# Reading the interface of a minibinder and a methyltransferase domain

The target is a methylated-DNA-[protein]-cysteine S-methyltransferase DNA binding domain-containing protein from Actinomycetota, possibly a single domain of it.

Target sequence: MTLTGSRLSAERSNVSDRSGLTSFEVDVAAVLDQLREGEVVTYGEVAAEAGHPGAARAVGSLLSRLPDAGFCWWRVVTATGRLAPDCEQEQAERLRAEGVEVVDGRVRGLSRYA

Starting binder, 82 residues: MSLEEILELAKKVKTFKERRDAALAVFDYYEERVSSKEEVRRKVEAWLRENEEKIPPRILRLMYAELRRLRQKIEEERRRAQ

Here is the predicted structure of the unmutated complex.
């Protein structure tokens, strides 16, 4: 019989929709968890703040691979403010709900009118 | 802390948290001096128009993020008043 765990037990083992993360991915998760509503960052900035400058693609890969890990993935955009192409509509909706202006698949206000 | 001191601090900070704290310090400055969220928003917006070129880009973006949060709070308060 494998059903011995209480709900508490299962919750402890499942708290980490992030189980099996590399040390890099743990560092990235810690950076993302600092972001607040309405804050937008680039993949490169997340990588650099996590201590891994130049690893922007790896940040994107993590977010694509673990969409249910509780990351604020919608707050991360390209250096030019572009949204993720395969979830652009959902990302735009979430950003707009946080008061972020999005036009033509691009966040406004990364610089004043970049 | 004065706005000039905040600008000098902004040039030296290195971590994301320190940058956010520097960004928020401008809002705290006006919150201590004016009586409404709407006036804080107007004062910060005016100050940014005059000082934007002196602010490191990452901190400037955090200031705009805080302005967006502030605008949202103001709008929420208006909706509750209706």
């Amino acid at each position: 019989m494998t059903l011995t765990g209480s709900r508490l037990s299962a919750e402890r083992s499942n708290v980490s929709d992030r189980s099996g993360l590399t040390s890099f991915e743990v560092d990235v998760a810690a950076v993302l968890d600092q972001l607040r509503e309405g804050e937008v960052v680039t993949y490169g900035e997340v990588a650099a703040e996590a201590g891994h400058p130049g690893a922007a693609r790896a940040v994107g890969s993590l977010l694509s691979r673990l969409p249910d890990a509780g990351f604020c993935w919608w707050r991360v955009v390209t250096a030019t403010g572009r949204l993720a192409p395969d979830c652009e509509q959902e990302q735009a909706e979430r950003l707009r709900a946080e008061g972020v202006e999005v036009v033509d698949g691009r966040v406004r206000g990364l610089s004043r009118y970049a | 802390m004065s706005l000039e001191e905040i600008l000098e601090l902004a040039k030296k900070v290195k971590t994301f948290k320190e940058r956010r704290d520097a960004a928020l310090a401008v809002f705290d400055y006006y919150e201590e001096r004016v009586s409404s969220k709407e006036e804080v928003r107007r004062k910060v917006e005016a100050w940014l128009r005059e000082n934007e070129e002196k602010i490191p880009p990452r901190i400037l973006r955090l200031m705009y993020a805080e302005l967006r949060r502030l605008r949202q709070k103001i709008e929420e308060e208006r909706r509750r008043a209706q």

The target site combines an acidic loop (Glu37, Glu39) with helical Gln34, Glu45 and Glu49, nonpolar Val41 and Leu110, and a loop reaching Tyr113. Every structure and binding outcome here is computed rather than measured.

All substitutions are in the binder. Each mutant is made from, and compared with, the parent sequence, meaning the best design so far.

## The binding faces of helices 2 and 4

Problem: Do Arg19→Gln, Lys37→Val and Arg58→Glu make the binder stick better?

Solution: No, predicted binding is worse. Arg19 in helix 2 originally forms a salt bridge with target Glu49, Arg58 in helix 4 rests against target Glu45, and Lys37 in helix 3 has no steady partner. The mutant cannot be placed reliably. Lost charge complementarity is plausible, but no substitution is isolated.

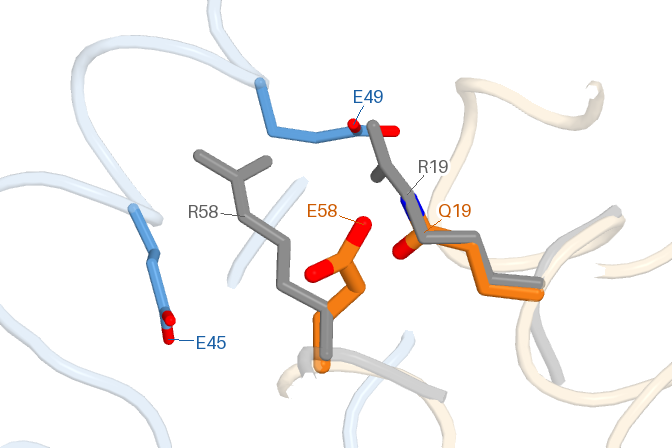
Arg58→Glu and Arg19→Gln beside target Glu45 and Glu49, with old side chains gray, new ones orange and target residues blue. The close-ups each come from a single predicted structure, whose polar contacts are dashed; only those that persist from model to model count as bonds in the text.

Problem: Is Arg20→Lys expected to enhance or reduce affinity?

Solution: It is expected to reduce it greatly. Arg20 in helix 2 hydrogen-bonds to the target's Gln34 backbone, pairs with its Glu39 and lies against its Arg36 despite their like charges. Lysine yields no dependable complex, perhaps because one amine cannot replace arginine's broad, flat guanidinium group.

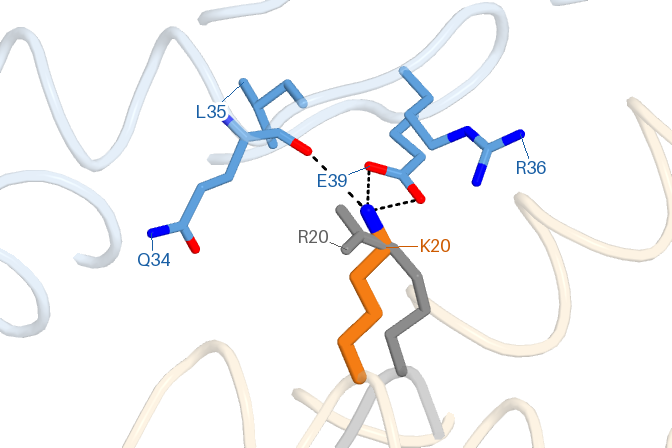
Arg20→Lys with target Gln34, Arg36 and Glu39.

Problem: Is the Tyr64→Trp mutant going to bind worse?

Solution: No, about equally in the prediction. Tyr64 in helix 4 has no consistent contact here, whereas the larger tryptophan reaches target Tyr113 and Ala114. Binder Glu66 also gains a salt bridge to target Arg36. These additions bring no clear benefit, so tyrosine stays.

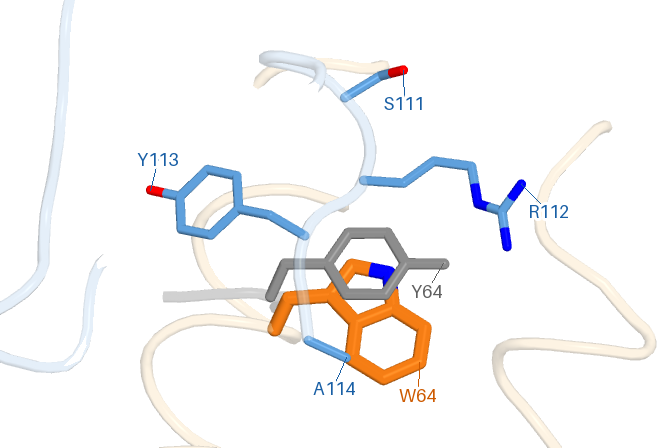
Tyr64→Trp with target Tyr113 and Ala114.

Problem: Will the target be bound less tightly after Phe16→Leu, Arg71→Lys and Gln72→Arg?

Solution: No, it is predicted to be bound more tightly, and this mutant becomes the parent sequence. Leu16 in helix 2 keeps phenylalanine's contacts with target Gln34 and Glu49, though not Leu35. In helix 4, position 71 stays unengaged. Where Gln72 only grazes the target, Arg72 pairs with its Glu37, hydrogen-bonds to its Ala97 backbone and touches its Glu98. Binder Arg61 gains target Tyr113, while binder Arg69 loses its bridge to target Glu39. A new cation plausibly suits this acidic edge, but the credit belongs to the combination.

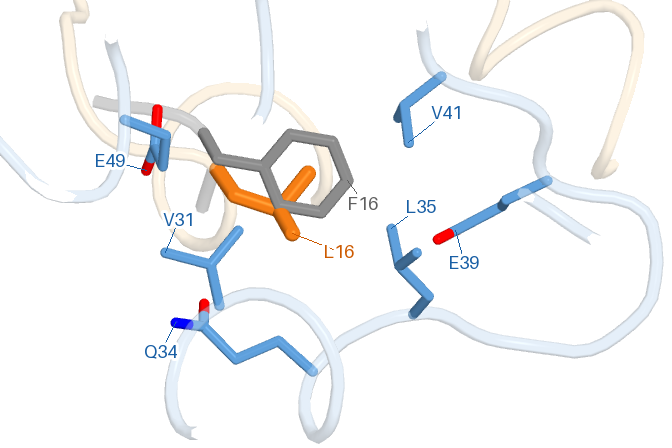
Phe16→Leu with target Gln34, Leu35 and Glu49.

## Helix 4 and the acidic loop

Problem: Does Arg61→Leu help the binder stick?

Solution: No, modelled binding is worse. Arg61 in helix 4 bonds to the target's Val40 backbone, pairs with its Glu45 and touches its Leu110 and Tyr113. Leucine keeps only the Leu110 contact. The binder shifts and its Arg19 loses target Glu49, suggesting that Arg61's polar tip helps align the interface.

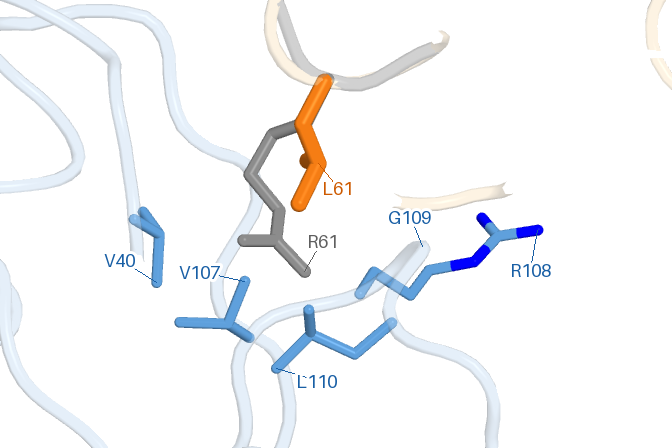
Arg61→Leu near target Val40 and Leu110, with the old binder overlaid on the new pose.

Problem: Should Pro57→Met be affinity-enhancing or affinity-reducing?

Solution: It is expected to be strongly reducing. Pro57 sits against target Tyr113, and the mutant has no trustworthy placement. Proline's rigid ring may shape the beginning of helix 4 in a way flexible methionine cannot.

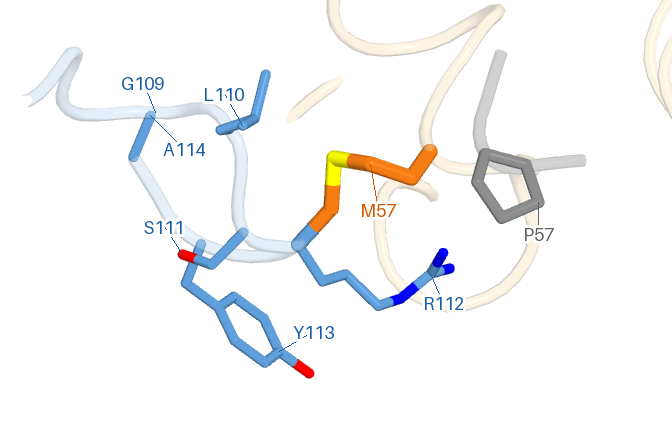
Pro57→Met with target Gly109 through Ala114.

Problem: Will the mutant carrying Arg20→Gln, Tyr64→Phe and Arg69→Leu bind worse?

Solution: Yes, far worse by prediction. Gln20 keeps arginine's partners, but the salt bridge to target Glu39 becomes a hydrogen bond. Phe64 touches target Tyr113, as tyrosine does in this parent. Leu69 rests on target Glu37 without arginine's hydrogen bond to that backbone, and the binder shifts. Poorer polar pairing with the loop may be responsible.

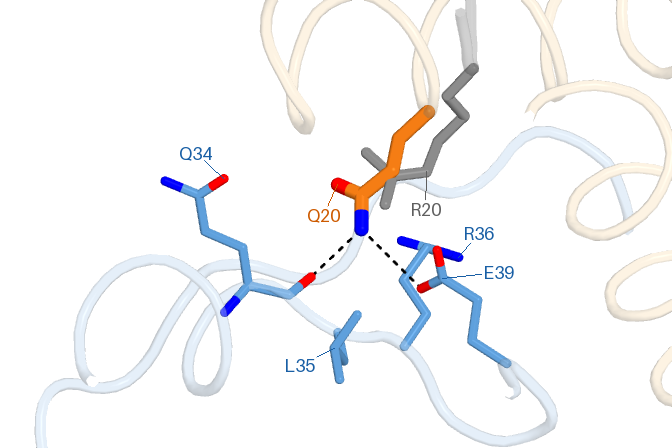
Arg20→Gln with target Gln34, Arg36 and Glu39.

Problem: Is the target held less tightly after Arg61→Tyr?

Solution: Yes, much less tightly, as computed. No reliable complex emerges. Like leucine, tyrosine lacks the charge to pair with target Glu45, and its stiff ring may fit poorly where arginine reaches the target's Val40 backbone.

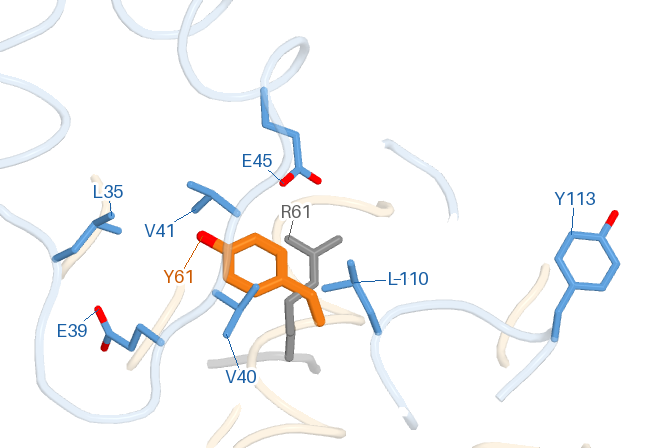
Arg61→Tyr with target Val40, Glu45 and Leu110.

Problem: Does Leu62→Ile improve the binder's grip?

Solution: No, the predicted grip is weaker. Leu62 in helix 4 lies against target Glu39, which isoleucine scarcely reaches. Branching closer to the backbone probably puts the same bulk in a less useful place.

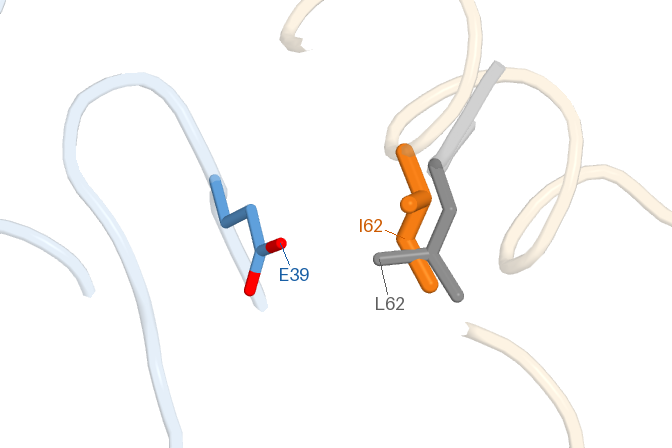
Leu62→Ile with target Glu39.

Problem: Would you expect Ala65→His to raise or lower affinity?

Solution: It is expected to lower it sharply. Ala65 in helix 4 sets its methyl group against target Glu39. Histidine leaves the binder's position uncertain, suggesting too little room for a ring.

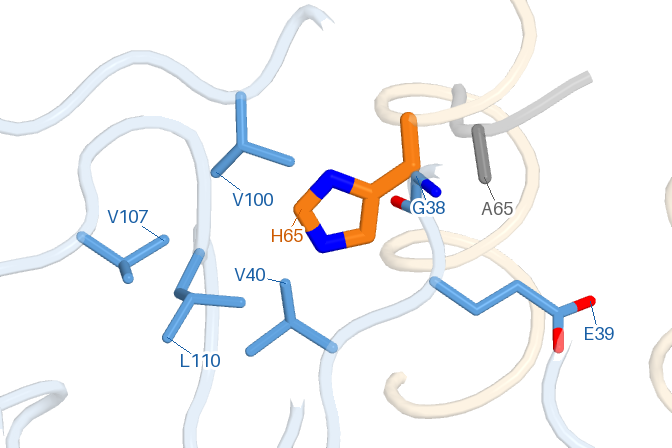
Ala65→His with target Gly38, Glu39 and Val40.

Problem: Is binding worse with Arg19→Asn, Arg61→Tyr and Arg72→Trp?

Solution: Yes, predicted binding is far worse. The three arginines pair with target Glu49, Glu45 and Glu37, respectively, and their neutral replacements give no credible arrangement. Arg61→Tyr is damaging alone, so the others' contributions are unknown.

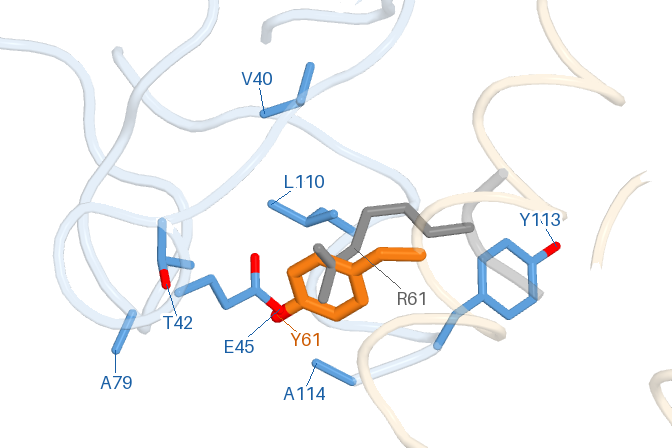
Arg61→Tyr with target Val40, Glu45 and Tyr113.

## The charged side chains of helix 2

Problem: Will Arg20→Lys loosen binding in the current parent sequence?

Solution: Yes, modelled binding is looser. This time lysine retains the bonds to target Gln34 and Glu39, and binder Arg69 regains its Glu39 bridge. Arginine's packing against target Arg36 disappears, however, suggesting that shape matters alongside charge.

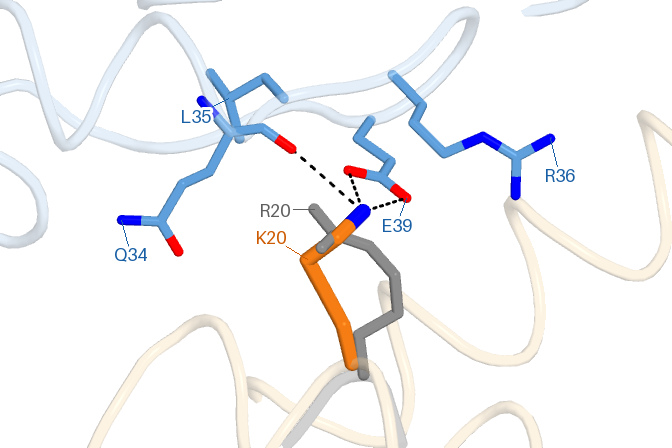
Arg20→Lys with target Gln34, Arg36 and Glu39.

Problem: Does Arg19→Lys make the binder stick better?

Solution: Yes, predicted binding improves, and Lys19 joins the parent sequence. Lysine preserves the salt bridge with target Glu49 and also packs against it, perhaps because its shorter reach suits this gap. Binder Arg58 gains target Val41 and binder Arg69 pairs with target Glu39, although Leu16 and Arg68 of the binder each lose a contact.

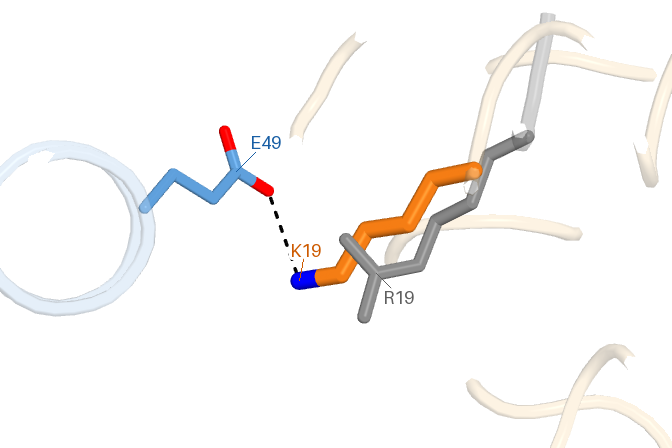
Arg19→Lys with target Glu49.

Problem: Are Lys19→Ile, Ala65→Met and Arg72→Lys together expected to enhance or reduce affinity?

Solution: They are expected to reduce it greatly. In this parent, Lys19 pairs with target Glu49, while Ala65 and Arg72 only brush the target. The mutant has no well-defined placement. Losing the salt bridge or crowding the loop with methionine could explain it.

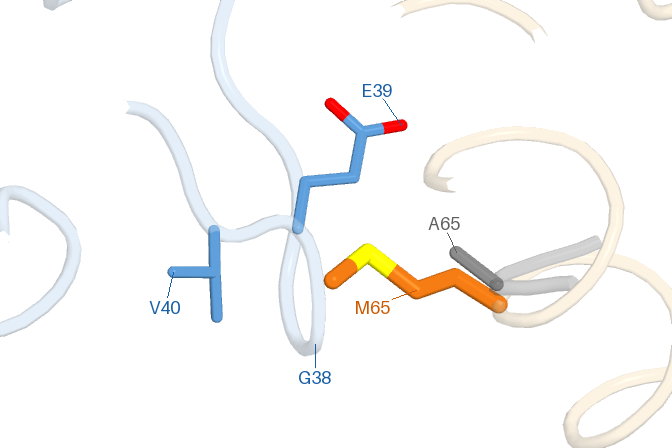
Ala65→Met near target Gly38, Glu39 and Val40, with the mutant overlaid on the earlier pose.

## Around target Val41 and Glu45

Problem: Is the mutant with Leu60→Met, Arg61→Met and Ala65→Gly going to bind worse?

Solution: Yes, computed binding is far worse, with no reliable complex. Leu60 has no steady partner and Ala65 only slight contact, but Met61 cannot reproduce arginine's polar bonds to target Val40 and Glu45. Glycine may also destabilize helix 4.

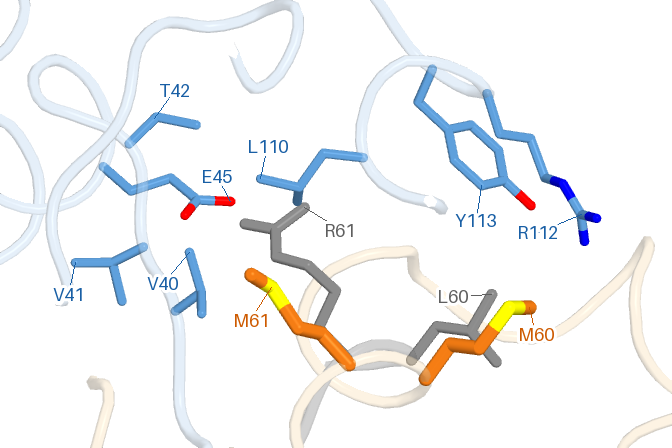
Arg61→Met and Leu60→Met with target Val40, Glu45 and Leu110.

Problem: Will the target be bound less tightly after Arg58→Met?

Solution: No, much more tightly in the prediction, and Met58 enters the parent sequence. Before the substitution, Arg58 touches target Val41 and forms salt bridges with target Glu45 and Glu49. Methionine packs against all three. A flexible nonpolar chain may cover the valine and the glutamates' carbon stems without the cost of stripping water from a charge. Binder Glu52 also gains target Ser111 and Arg112, and binder Pro57 meets target Glu45, while binder Arg61 loses its bond to target Val40.

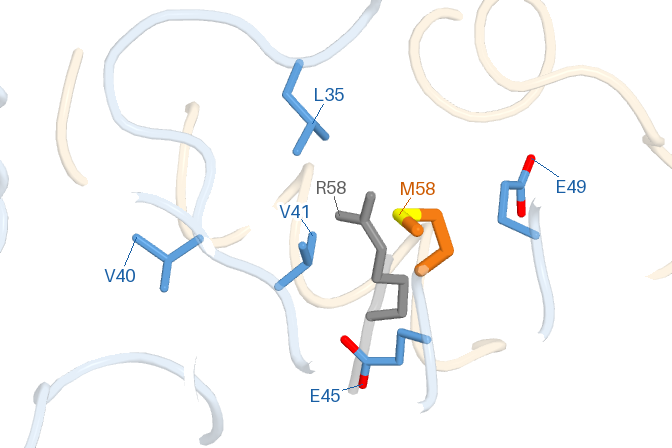
Arg58→Met with target Val41, Glu45 and Glu49.

Problem: Do Leu16→Phe, Met58→Ser and Arg72→Gln improve binding?

Solution: No, predicted binding is much worse. Phe16 adds target Leu35 and Glu49 to leucine's Gln34 contact, but Ser58 merely skims target Glu45, and Gln72 loses target Glu37 and Gly99. Binder Glu52 also loses its new contacts. Serine may be too short to replace methionine, though it is not tested alone.

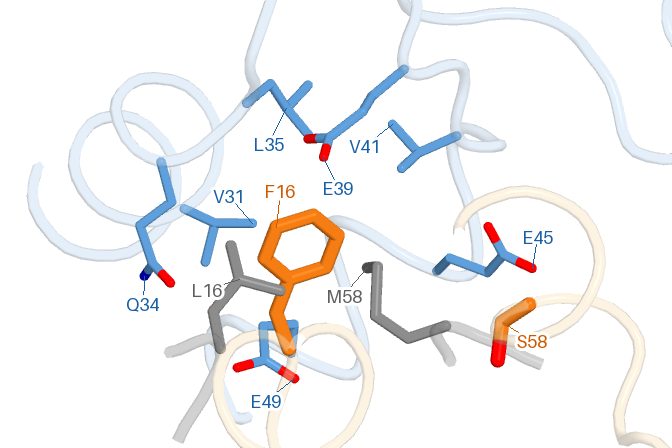
Leu16→Phe and Met58→Ser with target Gln34, Val41, Glu45 and Glu49.

Problem: Should Leu16→Tyr, Pro57→Leu and Arg68→Glu enhance or reduce affinity?

Solution: A large reduction is expected. Tyr16 adds contacts, including a hydrogen bond to target Glu39, and position 57 trades target Glu45 for Ser111 and Arg112. In helix 4, Arg68 donates hydrogen bonds to the target's Gly38 and Gly109 backbones, whereas Glu68 only touches its Gly99. Losing those bonds, the proline, or both may outweigh the additions.

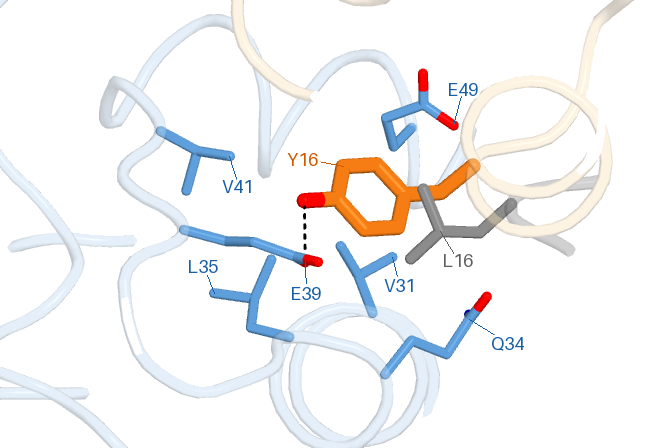
Leu16→Tyr with target Gln34, Leu35, Glu39 and Glu49.

## The whole interface

The best design carries Phe16→Leu, Arg19→Lys, Arg58→Met, Arg71→Lys and Gln72→Arg. It is predicted to bind far better than the starting binder, through a confidently modelled interface.

Final sequence: MSLEEILELAKKVKTLKEKRDAALAVFDYYEERVSSKEEVRRKVEAWLRENEEKIPPMILRLMYAELRRLKRKIEEERRRAQ

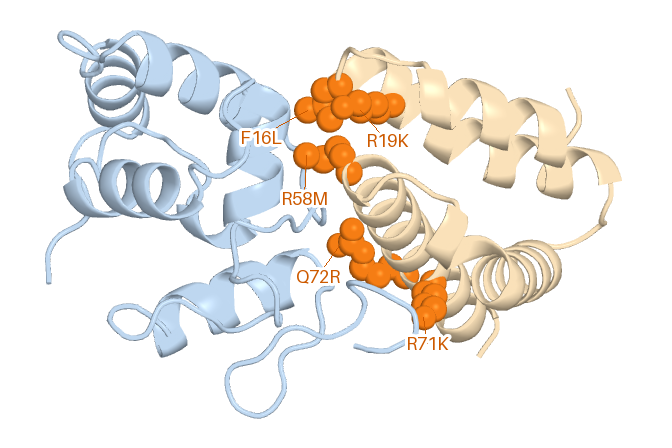
The final complex, with the target pale blue, the binder pale orange and side chains that differ from the start as orange spheres.

The predictions favor specific cations facing this acidic target: arginine at binder position 20 for target Gln34, Arg36 and Glu39, arginine at 61 for target Glu45, and lysine at 19 for target Glu49. Binder Arg68, Arg69 and Arg72 engage the loop around target Glu37 and Gly38, though none is tested alone. Binder helix 3 adds contacts to target Arg112.

Between these charges, the predictions favor close packing: methionine at binder position 58, proline at 57, leucine at 62 and alanine at 65. Position 64 tolerates tyrosine or tryptophan, and Leu16 is supported only in combination. They argue against neutralizing Arg61, shortening Arg20, crowding position 65, or assuming that extra contacts mean a better design.